Our target is Pan97_42150, a UPF0102 protein from Planctomycetota. The site we'll be looking at spans several strands, part of a helix and the neighbouring loops.

Here is the target's sequence: MLTWIRNFWKPKSLGERGESLACRHLRRQGYTIVARQDRTRLGELDIVAVRQRTVVFVEVKTRAADEKGTPTEAVDEDKQARLTRAALAYMRRHDLLGNCAARFDVIAIVWPDDKTKPTLTHIENAFEATGQFQMFS

And here is the starting design, an 87-residue minibinder: MNFIEIFREVYSRIPRGERLARELRRRFPPNPGRAEAERFRRAYRRILRELGLDISSDEVFRLALALRVRLADELGYTNEEIRAMLG

The predicted pose of the binder on its target:
Amino acid sequence: MLTWIRNFWKPKSLGERGESLACRHLRRQGYTIVARQDRTRLGELDIVAVRQRTVVFVEVKTRAADEKGTPTEAVDEDKQARLTRAALAYMRRHDLLGNCAARFDVIAIVWPDDKTKPTLTHIENAFEATGQFQMFS
Amino acid sequence: MNFIEIFREVYSRIPRGERLARELRRRFPPNPGRAEAERFRRAYRRILRELGLDISSDEVFRLALALRVRLADELGYTNEEIRAMLG
Repeated sequence: MLTWIRNFWKPKSLGERGESLACRHLRRQGYTIVARQDRTRLGELDIVAVRQRTVVFVEVKTRAADEKGTPTEAVDEDKQARLTRAALAYMRRHDLLGNCAARFDVIAIVWPDDKTKPTLTHIENAFEATGQFQMFS
Repeated sequence: MNFIEIFREVYSRIPRGERLARELRRRFPPNPGRAEAERFRRAYRRILRELGLDISSDEVFRLALALRVRLADELGYTNEEIRAMLG
């Protein structure tokens, strides 16, 4: 088998499949996706989407197995701070401060295998902006 | 990709957006700049109105934002240039 043929047919990773599913969900709910995997020295934003003049920074968590007693994957305080800084930098870079509301969402996906339909939970306002950037709330 | 191609890709998500992009492609260079900005903005707004697209609607706002992000990130347009062309 030629290497380029295998690369052409290579299946998407679980994370890539999860992110694609999250984008489809967001579009169905009336969001417009404006950026994916926006990397800066301050961090990476998984999905940046917009609805009703609100910029939504979406963290996507995809797992093969459901965790007992945990309906939604939490984002710890250090990650919240990094995401807040990255989001602020994004809004400054694109001249959005003072023009749009902003919030942080989490989309949690459980996708055991290719034979099972995934389960998607969309948590709006999953956490508040931290520190001096609480203006997003 | 160039400015007009990105514009077309973004606005093709709505029924009349392909026509908007085609009209602008006919009137402007592939990468309009400061020399074209005022004329571009007037044409863009007029054609939006002719197609029944409300520039103040949430739909146009979302598409214009998506376009601004791509122009800045892929082609290096400044916020000043983008604002001059799109409002």

Every structure and binding effect I'll describe was computed, and none was measured.

At the start, the binder's fourth helix made most of the contact, laying F61, L65 and V69 across a patch formed by the target's V50, R53, H94 and L96. Polar contacts surrounded it, from the binder's S56, D58 and R62 at one end to N79 and R83 on its fifth helix. Each mutant was made from, and compared with, the best design so far, which I'll call the working design. All mutations are in the binder.

Let's begin with F61V+V69A, both on helix 4. F61 rested against the target's V50 and R53, and V69 against its H94. This variant was predicted to lose a great deal of affinity, and it had no reliable bound structure. Both side chains shrank, so lost packing is a reasonable guess, though we can't divide the blame.

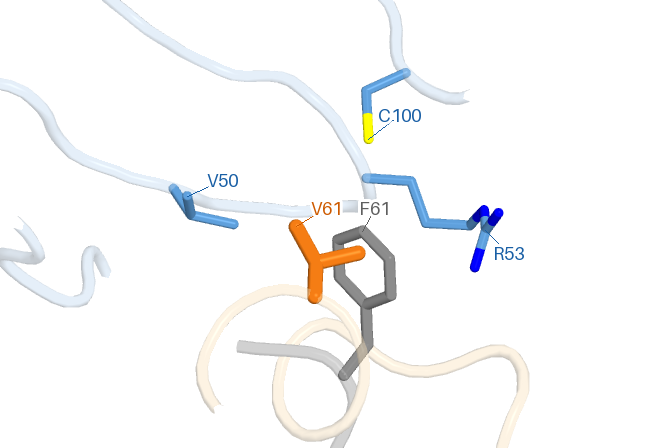
F61V beside the target's V50, R53 and C100, with the old side chain in gray, the new one in orange and target residues in blue. Each close-up shows one of several predicted models, with close polar atoms joined by dashes; the discussion ignores those that don't recur across predictions.

D73Q changed an aspartate farther along helix 4, which sat near another negative charge, the target's D38. With D73Q, the modelled binder held the target far less firmly, and its placement became uncertain. You might have expected that removing a repulsion would help, and the starting contacts don't explain why it didn't.

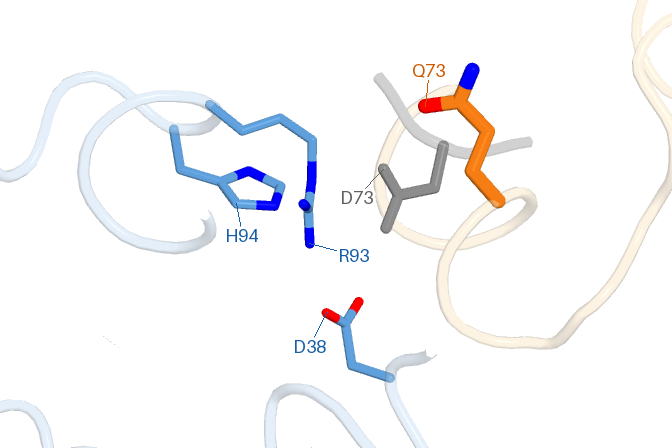
D73Q with the target's D38, R93 and H94.

F61Y added a hydroxyl to the ring lying on the target's V50 and R53. Introducing it lowered predicted binding. The new contacts couldn't be established, but a hydroxyl is costly to bury without a partner, and that may have been the trouble.

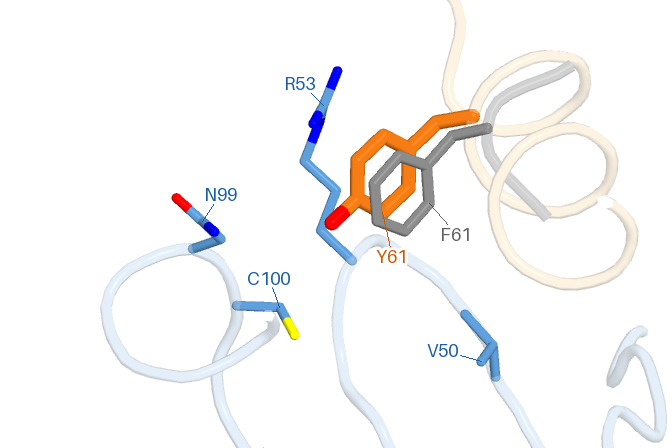
F61Y with the target's V50, R53, N99 and C100.

V69I+D73H enlarged the valine touching the target's H94 and put a ring in place of the aspartate near its D38. The variant was expected to lose much of its affinity, and no trustworthy pose emerged. Crowding is one possibility, and loss of the aspartate, shared with D73Q, is another.

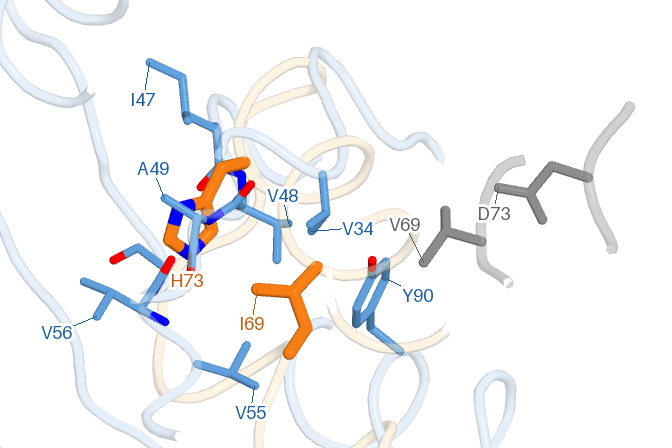
V69I+D73H laid onto the working design's pose, with target residues including V34, V55 and Y90.

V69S took that same valine, the partner of the target's H94, and made it small and polar. In the prediction, the binder held on far more weakly, with no settled position. Because this mutation came alone, it suggests that valine's nonpolar surface mattered here.

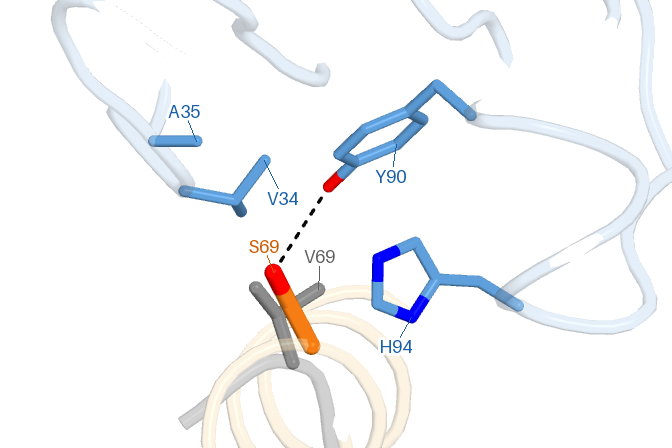
V69S with the target's V34, A35, Y90 and H94.

L65F+R68D changed the middle of helix 4, where L65 nestled against the target's V50 and L96 while R68 only grazed its H94 and L96. Introducing the pair sharply lowered computed binding and left the geometry unresolved. The ring may have been too bulky, or the new carboxylate unwelcome near the target's D95.

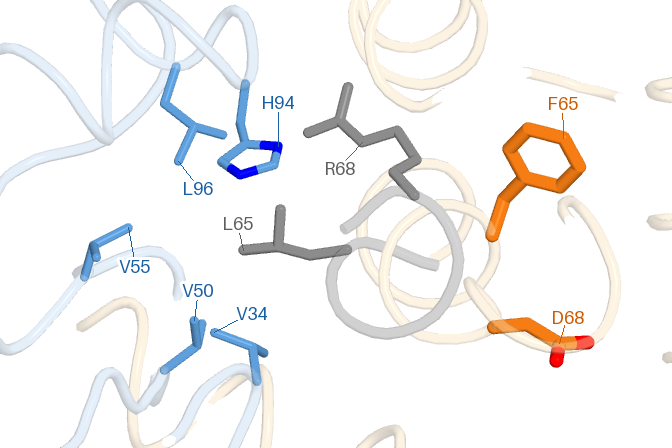
L65F+R68D laid onto the working design's pose, near the target's V50, H94 and L96.

Next came S56F+R62K. S56, in a loop, hydrogen-bonded through its backbone to the target's R53. R62, on helix 4, hydrogen-bonded to the target's T32 and lay along both that residue and V50. The variant was predicted to lose affinity, and it gave no dependable contacts to inspect. Lysine keeps the charge but lacks arginine's broad hydrogen-bonding head, which could matter, as could the phenylalanine in the loop.

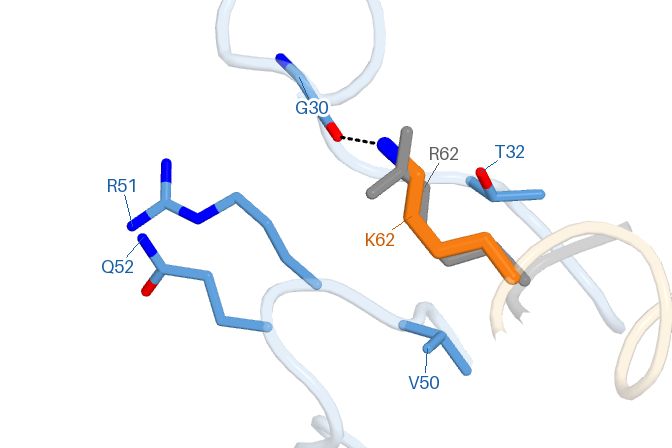
R62K with the target's G30, T32, V50 and R51.

D58L replaced a helix 4 aspartate that touched the target's Q52 and formed a salt bridge with its R53. With leucine there, the binder's computed grip was much weaker and its orientation unclear. Leucine can form neither a salt bridge nor a side-chain hydrogen bond, so it probably suited this polar loop of the target poorly.

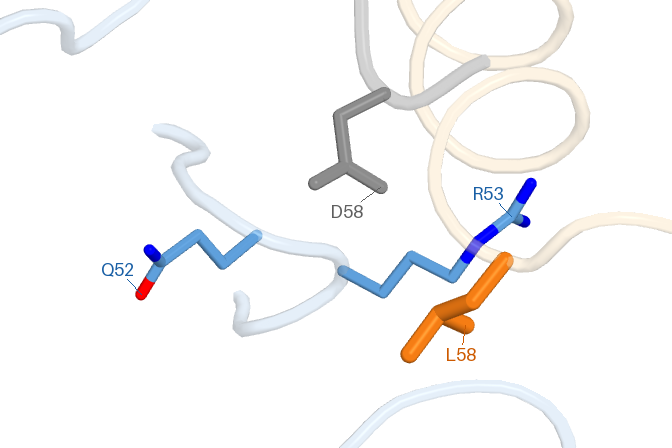
D58L laid onto the working design's pose, beside the target's Q52 and R53.

R13K+F61I combined a change to a loop arginine that just brushed the target's T32 with a change to the ring on its V50 and R53. Together they cut predicted binding steeply, and the binder couldn't be placed with confidence. I suspect the missing ring, since isoleucine offers no flat face, but R13K wasn't tested separately.

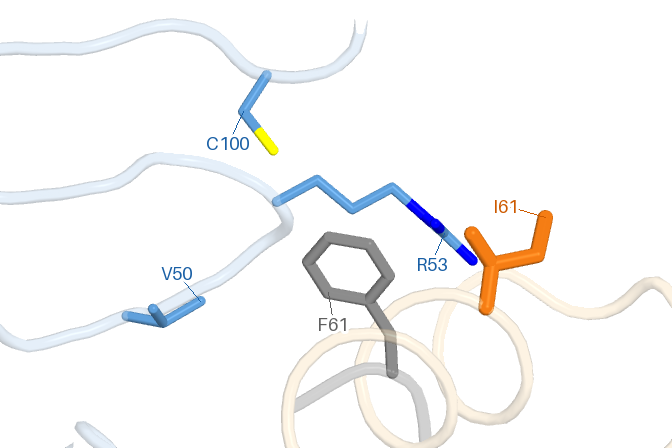
F61I laid onto the working design's pose, with the target's V50, R53 and C100.

L65I swapped the leucine against the target's V50 and L96 for its isomer. This variant was predicted to gain a great deal of affinity, and it became the working design. I65 touched those same target residues, so the contacts alone don't explain the gain. Perhaps branching closer to the backbone gave a snugger fit in this particular design.

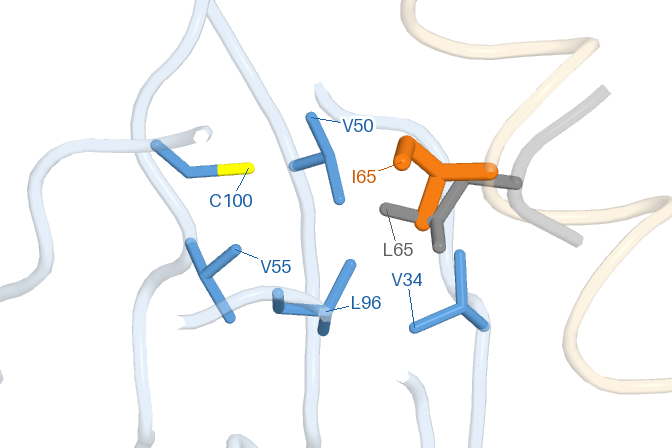
L65I among the target's V34, V50, V55, L96 and C100.

On that background came A66Q+N79D. A66, on helix 4, scarcely reached the target's T32 and V34. N79, on helix 5, hydrogen-bonded to the backbone of the target's R93 and leaned on its D95. With both mutations, the modelled binder held the target much less firmly, in no well-defined pose. Aspartate would give up asparagine's hydrogen-bond donor and bring a like charge to the target's D95, while glutamine may have lacked room.

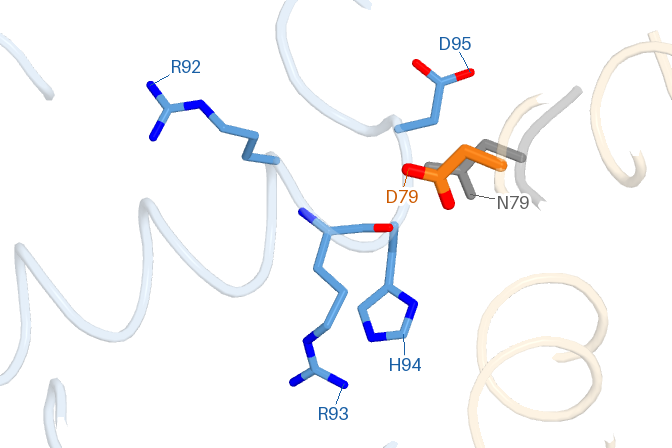
N79D with the target's R92, R93, H94 and D95.

S56D+A72H altered the loop serine whose backbone bonded to the target's R53, along with a helix 4 alanine that hardly reached its H94. Introducing them raised predicted binding, and both were carried forward. D56 kept the backbone bond, H72 settled against the target's R93 and H94, and the binder's D73 now touched and hydrogen-bonded to that H94. Histidine plausibly filled space that alanine had left empty, though a negative charge near the target's R53 may also have helped.

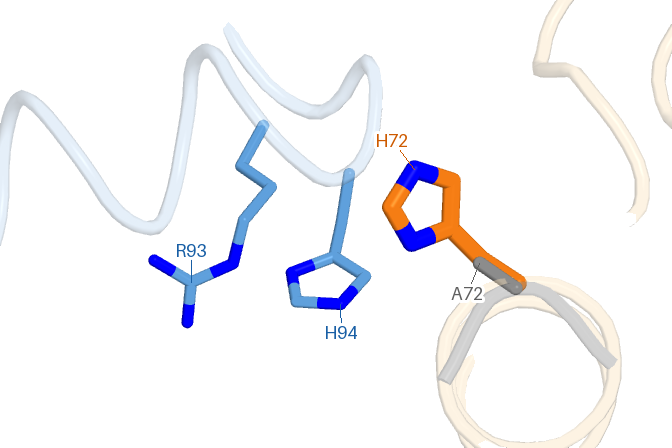
A72H with the target's R93 and H94.

Then we had D58Y+F61E. In the working design, D58 now lay against the target's Q52 without its earlier salt bridge, and F61 covered the target's V50, R53 and C100. The variant's computed affinity fell a long way, and no convincing complex formed. A carboxylate on that largely nonpolar patch would probably be costly, and tyrosine may have been too large for position 58.

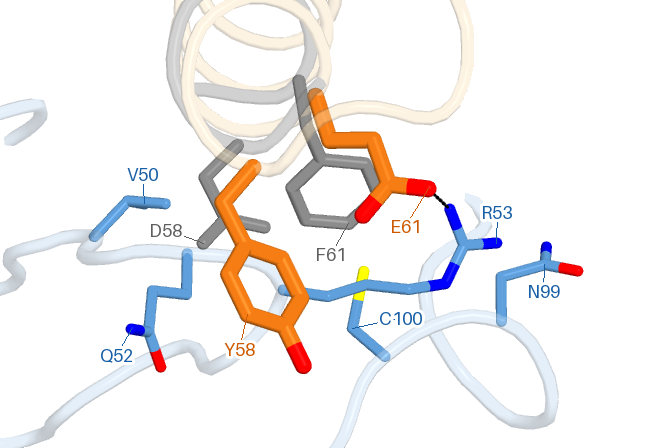
D58Y+F61E with the target's V50, Q52, R53 and C100.

I65Y+R68M replaced the isoleucine on the target's V50 and L96, and an arginine that by now formed a salt bridge with its D95. With this pair, the binder was expected to hold on far less firmly, and its new contacts were uncertain. As with L65F, an aromatic ring may have overfilled position 65, but both times the binder's R68 changed too.

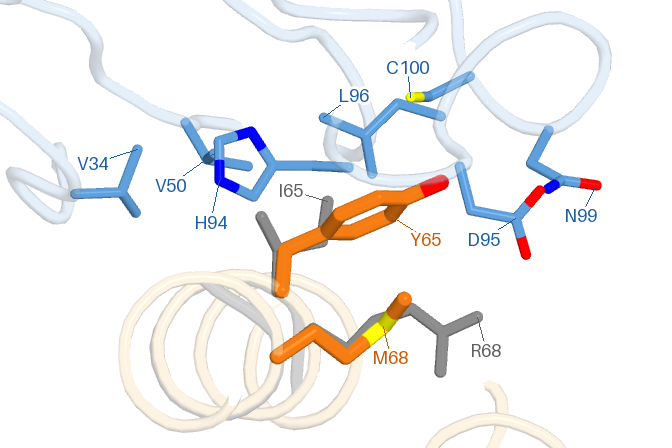
I65Y+R68M laid onto the working design's pose, near the target's V50, D95 and L96.

F61L+R68M again replaced the arginine paired with the target's D95, this time along with the ring on its V50, R53 and C100. Introducing them greatly reduced modelled binding, leaving no reliable pose. Leucine may be a poor stand-in for phenylalanine, although the missing arginine could account for both this result and the previous one.

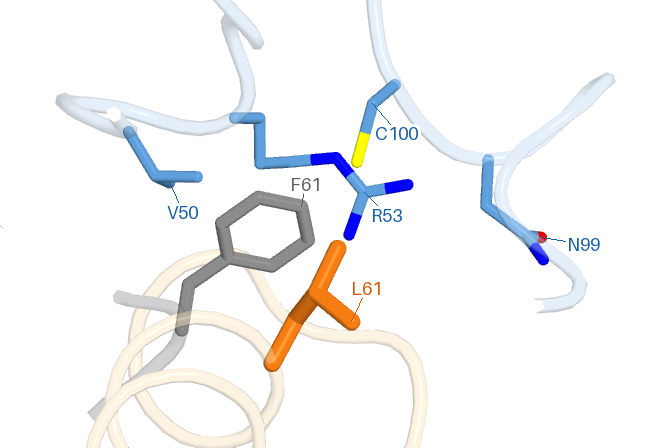
F61L with the target's V50, R53, N99 and C100.

R13S shortened a loop residue that by this stage made no lasting contact with the target. The variant was predicted to keep about the same affinity, and it wasn't carried forward. S13 made no lasting contact either, which probably explains the tolerance. Elsewhere, the binder's D58 regained its salt bridge with the target's R53, while F61 lost touch with the target's V50.

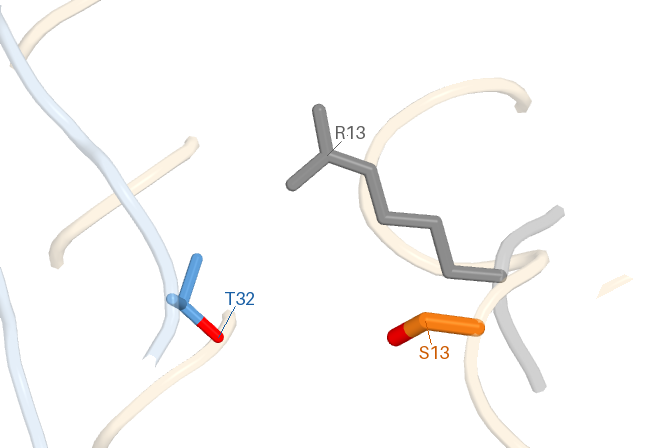
R13S with the target's T32.

L63R+I65L changed a helix 4 leucine with no consistent target contact, and restored leucine at the position facing the target's V50 and L96. With these, the modelled binder held the target more firmly, and this became the working design. R63 only skimmed the target's T32, and L65 kept isoleucine's partners. The binder's V69 gained contact with the target's V34, while D73 stopped packing against the target's H94 but kept its hydrogen bond.

Those small shifts don't readily explain the result, given how much isoleucine had helped earlier. Arginine may have suited position 63 enough to offset the reversal, or the preference at 65 may have changed with its surroundings.

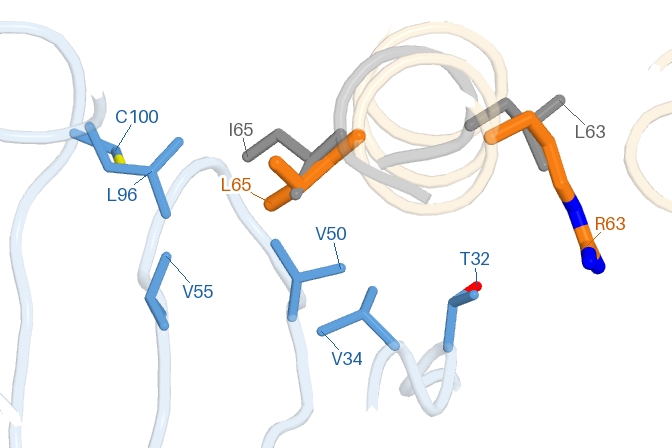
L63R+I65L with the target's T32, V34, V50 and L96.

H72D+D73E changed neighbours on helix 4. H72 rested on the target's R93 and H94, while D73, still near the target's D38, formed a salt bridge with that R93 and a hydrogen bond with that H94. Introducing the pair lowered predicted binding severely, with no dependable structure, so the working design stood. Losing the ring could have removed packing, and the longer glutamate could have misplaced the carboxylate.

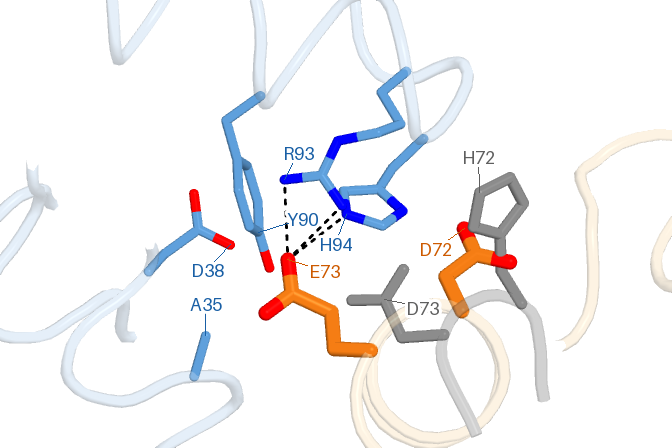
H72D+D73E with the target's D38, Y90, R93 and H94.

The best design overall was therefore S56D+L63R+A72H, with position 65 back at its original leucine. It was predicted to bind far better than the start, and its interface was modelled with confidence.

Here is its sequence: MNFIEIFREVYSRIPRGERLARELRRRFPPNPGRAEAERFRRAYRRILRELGLDIDSDEVFRRALALRVRLHDELGYTNEEIRAMLG

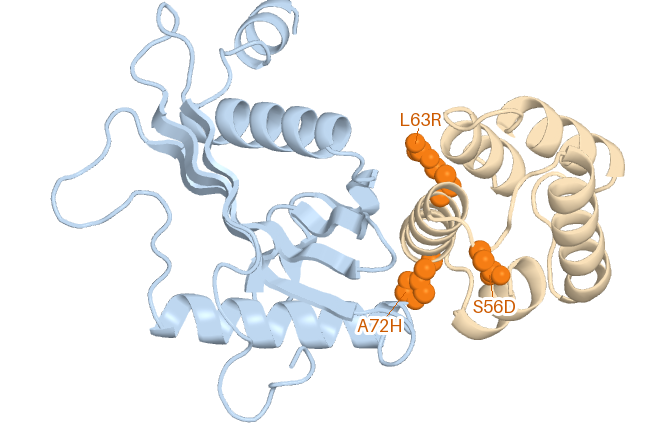
The whole final complex, with the target in pale blue, the binder in pale orange and the side chains that differ from the start as orange spheres.

So what does this target want from a binder? The predictions favor a closely fitted nonpolar stripe along helix 4. That means phenylalanine at 61 against the target's V50 and R53, leucine or isoleucine at 65 against its V50 and L96, and valine at 69 against its V34 and H94. Which isomer does better at 65 may depend on the rest of the design.

Around that stripe, they favor polar side chains with the reach to meet their partners. At one end, aspartate at 58 meets the target's Q52, and arginine at 62 bonds to its T32 and the backbone of its G30. At the other, histidine at 72 and aspartate at 73 engage the target's R93 and H94, while asparagine at 79 bonds to the backbone of that R93 and arginine at 83, which was never varied, pairs with the target's D95. The binder's D56, R63 and H72 all belong to the favored design, but each arrived with another mutation, so none earns credit alone.

As for what to avoid, the single mutations argue against tyrosine at 61, serine at 69, leucine at 58 and glutamine at 73, even though the aspartate at 73 sits near a like charge. Less directly, the paired mutations argue against giving up the ring at 61, putting an aromatic at 65, replacing the arginine at 62 or 68, and placing an acid at 72 or 79.